# Mutating an antibody Fv against an Rrf2 family regulator

The target is a bacterial transcriptional regulator of the Rrf2 family, and the binder is an antibody Fv.

Target sequence: MRITKQEEYGLRCILQLAQNGTDSKTTVEIAAKEGLSMDYVTKLLILLRRHKIVESVRGVKGGYRLARNPEKITVGQVMRALGWSVLDESLCRHYPGKLDSCIHLQGCGIRPIWMKAAKMMYKLLDSTTLAGLLKEEGVITQELESKEA

Starting Fv: VH: DVQLQESGPSLVKPSQTLSLTCSVTGDSVADDFWSWIRKFPGNRLEYMGYVNDIDISYYNPSLKSRISITRDTSKNQYYLDLNSVTTEDTATYYCANDMGEYWGQGTLVTVSA VL: DIVLTQSPATLSVTPGNSVSLSCRASQSVGKYFHWYQQKSHESPRLLIKYASTLESGIPSRFSGSGSGTDFTLSINSVETEDFGMYFCQQDSKKIGTFGGGTKLEIK

Predicted starting complex, target first:
Amino acid sequence: MRITKQEEYGLRCILQLAQNGTDSKTTVEIAAKEGLSMDYVTKLLILLRRHKIVESVRGVKGGYRLARNPEKITVGQVMRALGWSVLDESLCRHYPGKLDSCIHLQGCGIRPIWMKAAKMMYKLLDSTTLAGLLKEEGVITQELESKEA
Amino acid sequence: DVQLQESGPSLVKPSQTLSLTCSVTGDSVADDFWSWIRKFPGNRLEYMGYVNDIDISYYNPSLKSRISITRDTSKNQYYLDLNSVTTEDTATYYCANDMGEYWGQGTLVTVSA
Amino acid sequence: DIVLTQSPATLSVTPGNSVSLSCRASQSVGKYFHWYQQKSHESPRLLIKYASTLESGIPSRFSGSGSGTDFTLSINSVETEDFGMYFCQQDSKKIGTFGGGTKLEIK
Repeated sequence: MRITKQEEYGLRCILQLAQNGTDSKTTVEIAAKEGLSMDYVTKLLILLRRHKIVESVRGVKGGYRLARNPEKITVGQVMRALGWSVLDESLCRHYPGKLDSCIHLQGCGIRPIWMKAAKMMYKLLDSTTLAGLLKEEGVITQELESKEA
Repeated sequence: DVQLQESGPSLVKPSQTLSLTCSVTGDSVADDFWSWIRKFPGNRLEYMGYVNDIDISYYNPSLKSRISITRDTSKNQYYLDLNSVTTEDTATYYCANDMGEYWGQGTLVTVSA
Repeated sequence: DIVLTQSPATLSVTPGNSVSLSCRASQSVGKYFHWYQQKSHESPRLLIKYASTLESGIPSRFSGSGSGTDFTLSINSVETEDFGMYFCQQDSKKIGTFGGGTKLEIK
């Protein structure tokens, strides 16, 4: 599993909007605070808007805000909008060794481990709201630890 | 142009399950959060619950043991099931997207013997 | 539960005059607060979201203000098509609540 810069910086940009409540922030303001180029922040916000996570604010050039209450937006939704996936669907196709296909496609002792790990990670991310990330880091850590099954 | 249309029975007997369908055109059910709201006689509105864009549903605590909201993205529809109805569930039922931008016309459901 | 109390219950106005409708929340909802209009035999219509953002297609004679617990919907120069019910809604939680409504009627 890998977290790309698009996913990390996308989540940082969205958290700035979440901290601003219902007020907008411009791409200029976000880029300045996060140390990112305006073009890159614009790319991230357009992608998030396409998935209805953020909305453009009428009358404010380059202004964005969350499309809904951060209590309703999960980290998992944001990550998926940014193109993230825990497991590539083609994992078995990528690693056939020297063969045309993996010999374990019909019965694999390893695949259940990967599926369980992925399910646990989706469960964590899909149950963590953006509002939940606006708390003190110590509180967030304790709450995430309480979600372990 | 997004349009929502409720369908289902107008009369349901007490203790039965009320089942309604919302058909959506002009937008994909997969791409928004979808709600059920009802209006009682006397003009009181109640937010019943919603299903989000990753198929997780959230319900009004007053209804939690009786309500289910589900969706079928291949039919572009979402559904309300309300179990064990009583005459107090008589209301006009609306489907709407979560932010209230689009609403169905509403369907009156009467619960009586 | 967050209770929204709308006042007055009924407001009579002569077309051309301006009015204000009040909604008060039992605890702070920030600006997660919306106004709807519902005319007879119609579905609710979103007018204002986030306390003050006018929804697309809504006439500019409508405006909203407030934050926290006290919210106001203002209609400048009421027109005959504005008569009907007005509801406030909060969604500071996942499951929101509605006010009891204000009926705007011709004087």

The site centres on the target's R65 to K72, which run from a strand through a loop into a helix, with T22, Q77, R80 and D126 nearby. Binder residues are labelled heavy or light, and all others belong to the target. Numbering is sequential along each chain.

Every structure here, and every gain, loss or tie in binding, is computed rather than measured. Each mutant is compared with the reference, the best design so far, which is initially the starting Fv.

## 1. Heavy F33A and heavy I54G

This mutant is predicted to weaken binding. In CDR-H1, heavy F33 lies against R68 and K72, whereas alanine only grazes R68. In CDR-H2, glycine gives up the packing of heavy I54 on Q77 and D126. Heavy D53 gains a salt bridge with R80, but the lost nonpolar surface probably matters more.

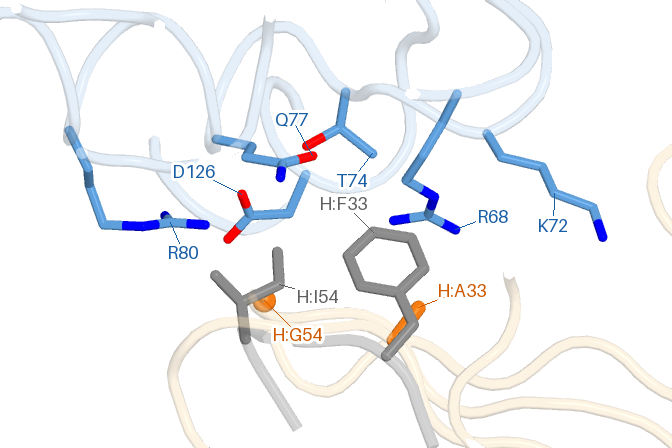
Heavy F33A and I54G beside R68, K72, Q77 and D126, with old side chains gray, new ones orange and target residues blue. Throughout, dashed lines are the polar contacts of just the one model drawn; the text goes by what most predictions agree on, which may be fewer bonds.

## 2. Light Y50G and light S92D

The pair is predicted to weaken binding. Light Y50, in CDR-L2, rests on T22 and R65 and hydrogen-bonds to the backbone of A67 and R68; glycine keeps none of this. Light D92 retains serine's backbone hydrogen bond to N69, so the missing tyrosine is the likelier cause.

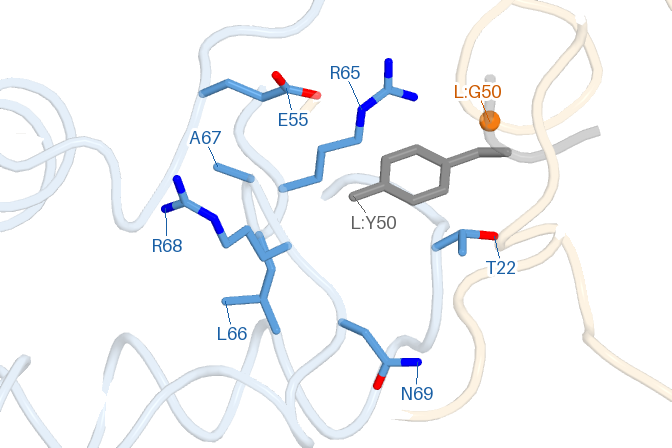
Light Y50G with T22, R65, A67 and R68.

## 3. Heavy D32E and light Y50V

Weaker binding is predicted, and the mutant has no reliable docked structure. In the reference, heavy D32 forms salt bridges with K52 and R68. Glutamate keeps the charge but lengthens the side chain, while valine lacks the ring and hydroxyl of light Y50. Either change could be responsible.

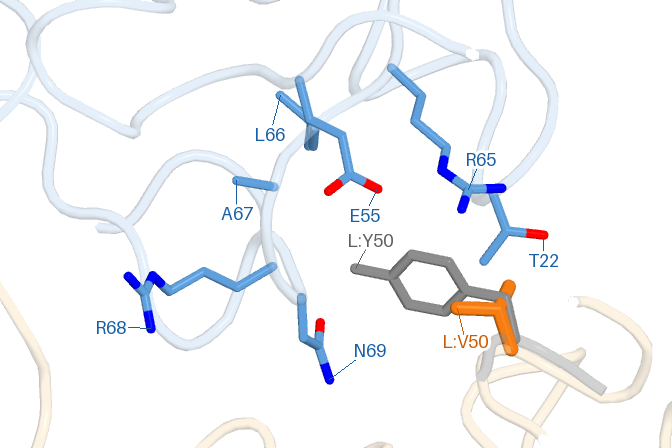
Light Y50V near T22 and R65 to N69.

## 4. Light Y50A and light S92G

These mutations are predicted to weaken binding greatly, leaving the Fv's placement uncertain. Alanine is probably too short to span T22 and R65 as light Y50 does. Glycine may also loosen CDR-L3 where the backbone of light S92 meets N69.

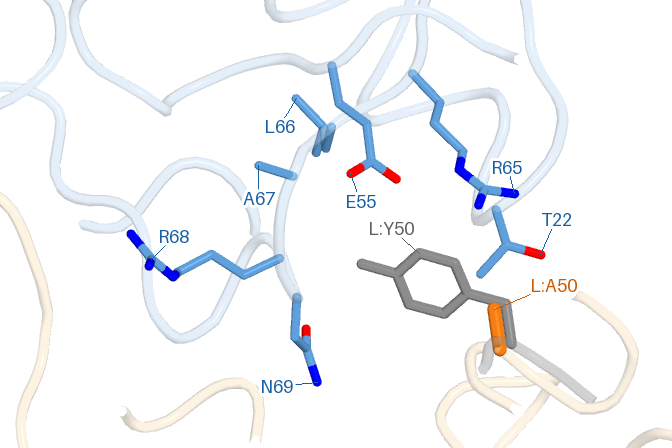
Light Y50A alongside T22, R65, A67 and R68.

## 5. Heavy I54L and light T53E

Together these are predicted to strengthen binding. Light T53 hydrogen-bonds to R65 and packs against it; glutamate makes a salt bridge instead, a natural match for arginine. Heavy L54 keeps Q77 and D126 and adds R80. The two changes apparently outweigh losses elsewhere, including the bridge from heavy D32 to K52. This mutant becomes the reference.

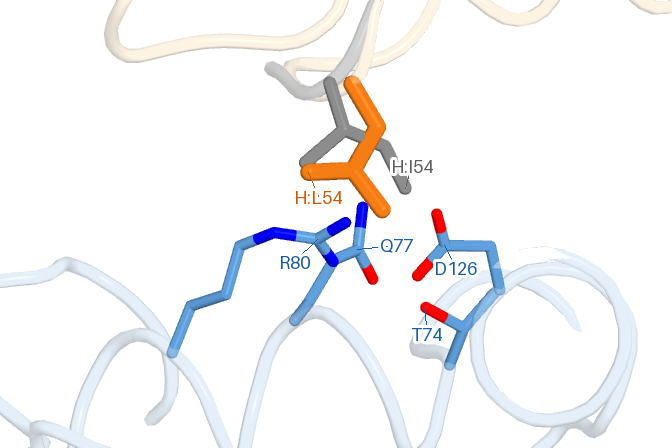
Heavy I54L among T74, Q77, R80 and D126.

## 6. Heavy D53I and light Y32N

The combination is predicted to weaken binding sharply, and no dependable complex emerges. Isoleucine cannot reproduce the hydrogen bond from heavy D53 to Q77. In CDR-L1, asparagine offers much less surface than light Y32, whose ring covers T22, N69 and P70.

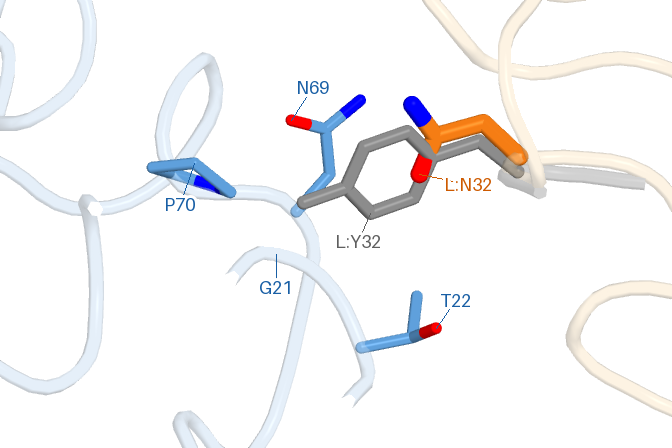
Light Y32N, overlaid on the reference pose, with G21, T22, N69 and P70.

## 7. Heavy D53Q and heavy L54Y

Predicted binding is essentially unchanged. Heavy Q53 preserves the hydrogen bond to Q77 and adds one to the H51 backbone. Heavy Y54 still packs on Q77 and R80, trading D126 for a hydrogen bond to the A81 backbone. Heavy D32 regains K52, while light K94 loses its salt bridge with E71. Gains and losses seem to cancel, and the reference stays.

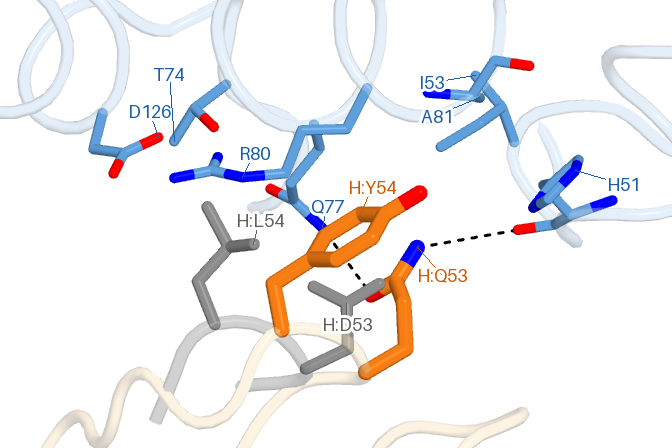
Heavy D53Q and L54Y with H51, Q77, R80 and A81.

## 8. Heavy Y50W and light S56D

This mutant is predicted to leave binding about the same. Tryptophan lies against K72 as heavy Y50 does, suggesting that either ring serves. Light S56 has no lasting contact in the reference, and aspartate forms a salt bridge with R58. With heavy L54 slipping off D126, there is no net benefit, and neither mutation is kept.

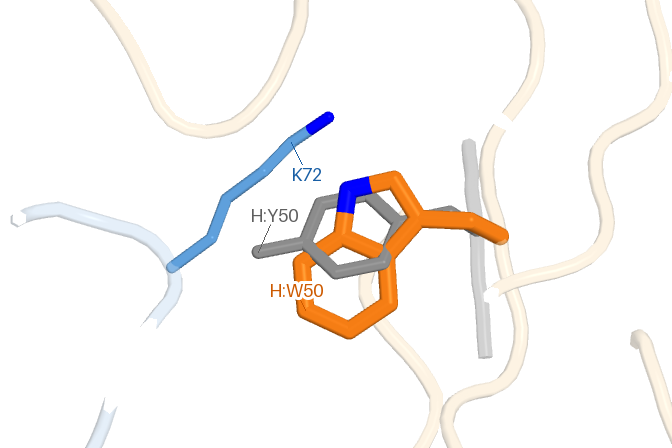
Heavy Y50W next to K72.

## 9. Heavy Y50R and light S56R

A large weakening of binding is predicted, with no trustworthy pose. One arginine replaces the heavy Y50 ring beside K72, and the other sits where light D56 could reach R58. Repulsion between positive charges is plausible at both places.

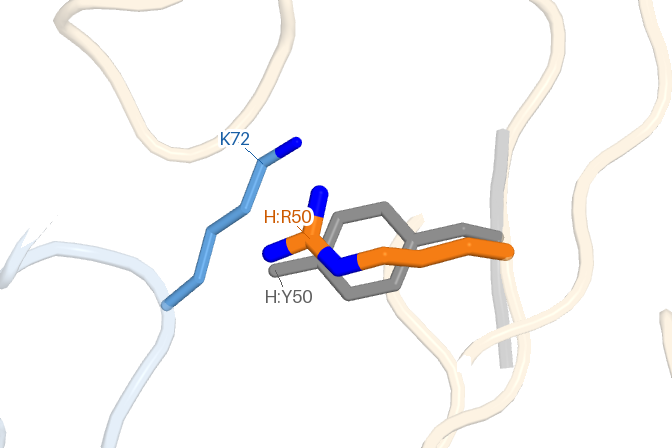
Heavy Y50R with K72.

## 10. Heavy F33K and heavy Y58R

These substitutions are predicted to weaken binding severely, and the docking is unresolved. Lysine puts a positive charge where heavy F33 packs on R68 and K72, both also positive. Heavy Y58 only brushes D126, so the lysine is the stronger suspect, though it is not tested alone.

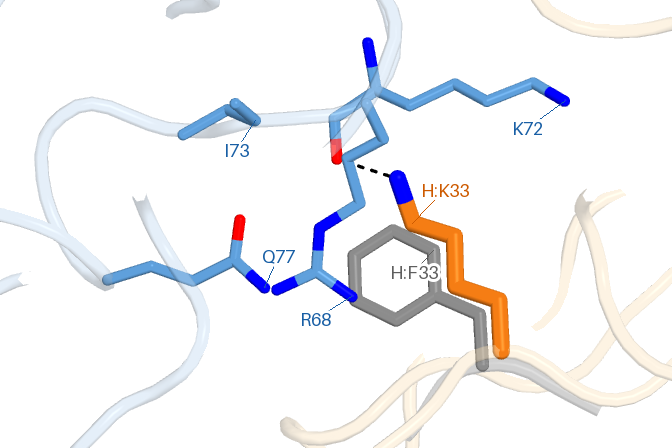
Heavy F33K beside R68, K72, I73 and Q77.

## 11. Heavy Y50D and heavy L54N

The mutant is predicted to weaken binding. Heavy D50 replaces ring packing with a salt bridge to K72. Heavy N54 hydrogen-bonds to R80 and lies against it, but loses Q77 and D126, and light K94 loses its bridge to E71. Small polar groups, which are costly to strip of water, may not repay the packing they displace.

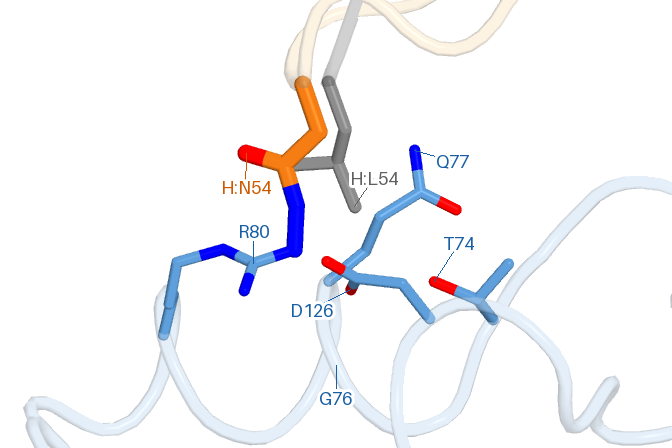
Heavy L54N near Q77, R80 and D126.

## 12. Light Y32M and light E53W

Binding is predicted to weaken greatly, and the Fv finds no convincing position. Flexible methionine replaces the flat light Y32 ring on T22, N69 and P70. Tryptophan removes the charge that pairs light E53 with R65. Their separate effects are unknown.

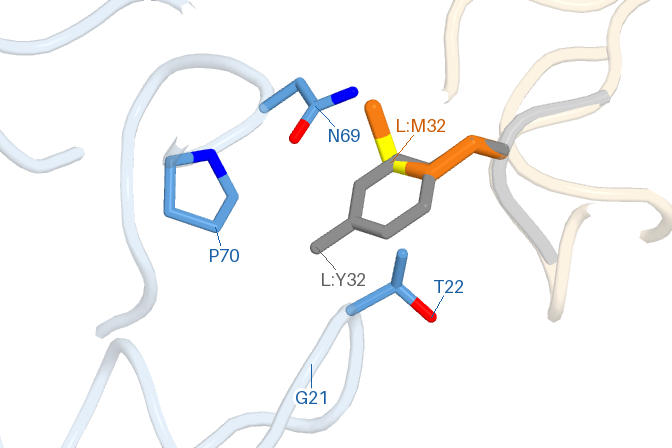
Light Y32M, superimposed on the reference pose, with G21, T22, N69 and P70.

## 13. Heavy F33Y and heavy M99Q

This pair is predicted to strengthen binding. Heavy Y33 keeps the ring on R68 and K72 and adds hydrogen bonds to Q77 and the K72 backbone. In CDR-H3, heavy M99 only skims A67 and R68, whereas glutamine hydrogen-bonds to the A67 backbone. Adding polar contacts while keeping the ring probably offsets the salt bridge that heavy D98 loses with R68. Both mutations enter the reference.

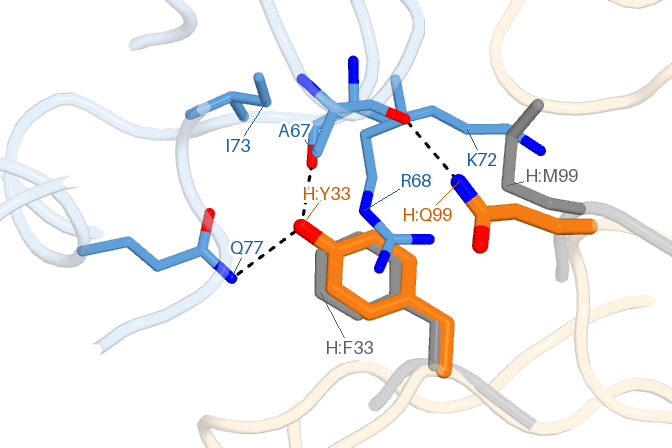
Heavy F33Y and M99Q with A67, R68, K72 and Q77.

## 14. Heavy L54I and heavy D98E

Stronger binding is predicted. Heavy D98 pairs only with K72 in the reference; the longer glutamate bridges both R68 and K72 and packs along the lysine. Light D91 also engages K72. Isoleucine, the starting residue at heavy 54, recovers the D126 contact that leucine now lacks. This mutant is the new reference.

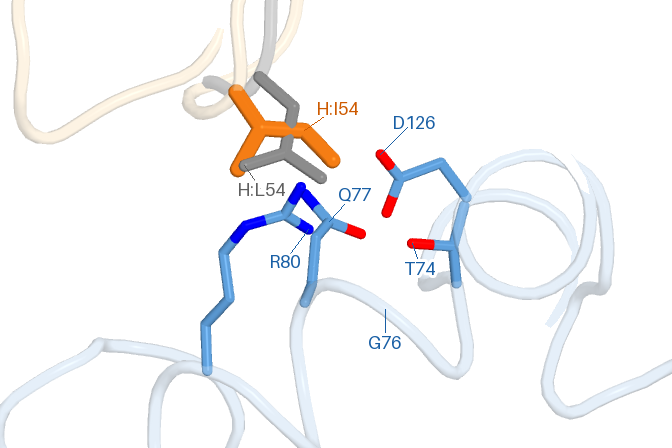
Heavy L54I against Q77, R80 and D126.

## 15. Heavy I54G and heavy E98D

The two changes are predicted to weaken binding. Heavy G54 leaves D126 and makes only glancing contact with Q77 and R80. Heavy D98 keeps the K72 salt bridge but loses R68 and the packing on K72. Both positions appear to need the reach of a larger side chain, and the reference stands.

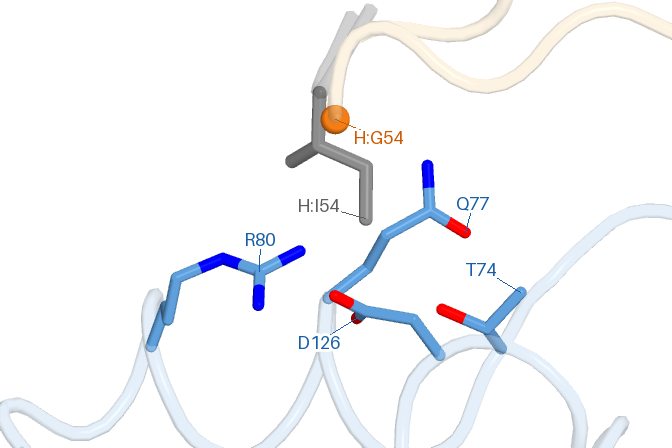
Heavy I54G with T74, Q77, R80 and D126.

## The final design

Mutant 14 is the best overall. It differs from the starting Fv by heavy F33Y, D98E and M99Q and light T53E. It is predicted to bind far more strongly than the start, with a confidently modelled interface.

Final Fv: VH: DVQLQESGPSLVKPSQTLSLTCSVTGDSVADDYWSWIRKFPGNRLEYMGYVNDIDISYYNPSLKSRISITRDTSKNQYYLDLNSVTTEDTATYYCANEQGEYWGQGTLVTVSA VL: DIVLTQSPATLSVTPGNSVSLSCRASQSVGKYFHWYQQKSHESPRLLIKYASELESGIPSRFSGSGSGTDFTLSINSVETEDFGMYFCQQDSKKIGTFGGGTKLEIK

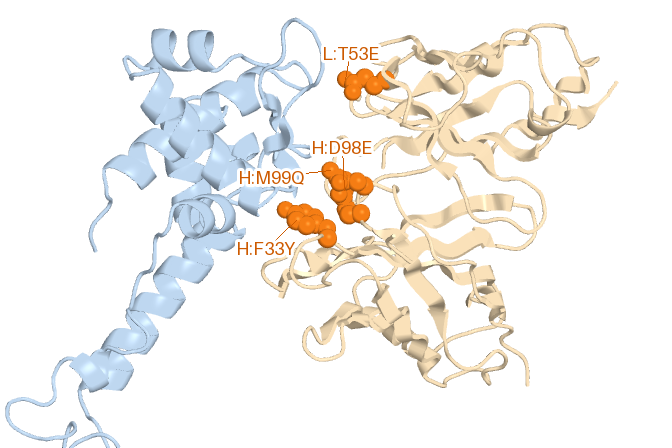
The final complex, with the target pale blue, the binder pale orange and side chains that differ from the start as orange spheres.

## What this target wants from a binder

Mutations come in pairs, so preferences at single positions are inferences. Around R68 and K72, the predictions favor aromatic rings together with acids: tyrosine at heavy 33, tyrosine or tryptophan at heavy 50, glutamate at heavy 98, and the original aspartates at heavy 32 and light 91. Glutamine at heavy 99 adds a hydrogen bond to the target's backbone.

Near T22, R65 and P70, they favor tyrosines at light 32 and 50, with glutamate at light 53 to pair with R65. Near Q77, R80 and D126, they favor a hydrogen-bonding side chain at heavy 53 and a bulky, largely nonpolar one at heavy 54.

They disfavor shrinking these packing residues, replacing interface rings with non-aromatic side chains, and placing positive charges opposite the target's arginines and lysines. An added salt bridge does not by itself guarantee a predicted gain, particularly when packing is lost with it.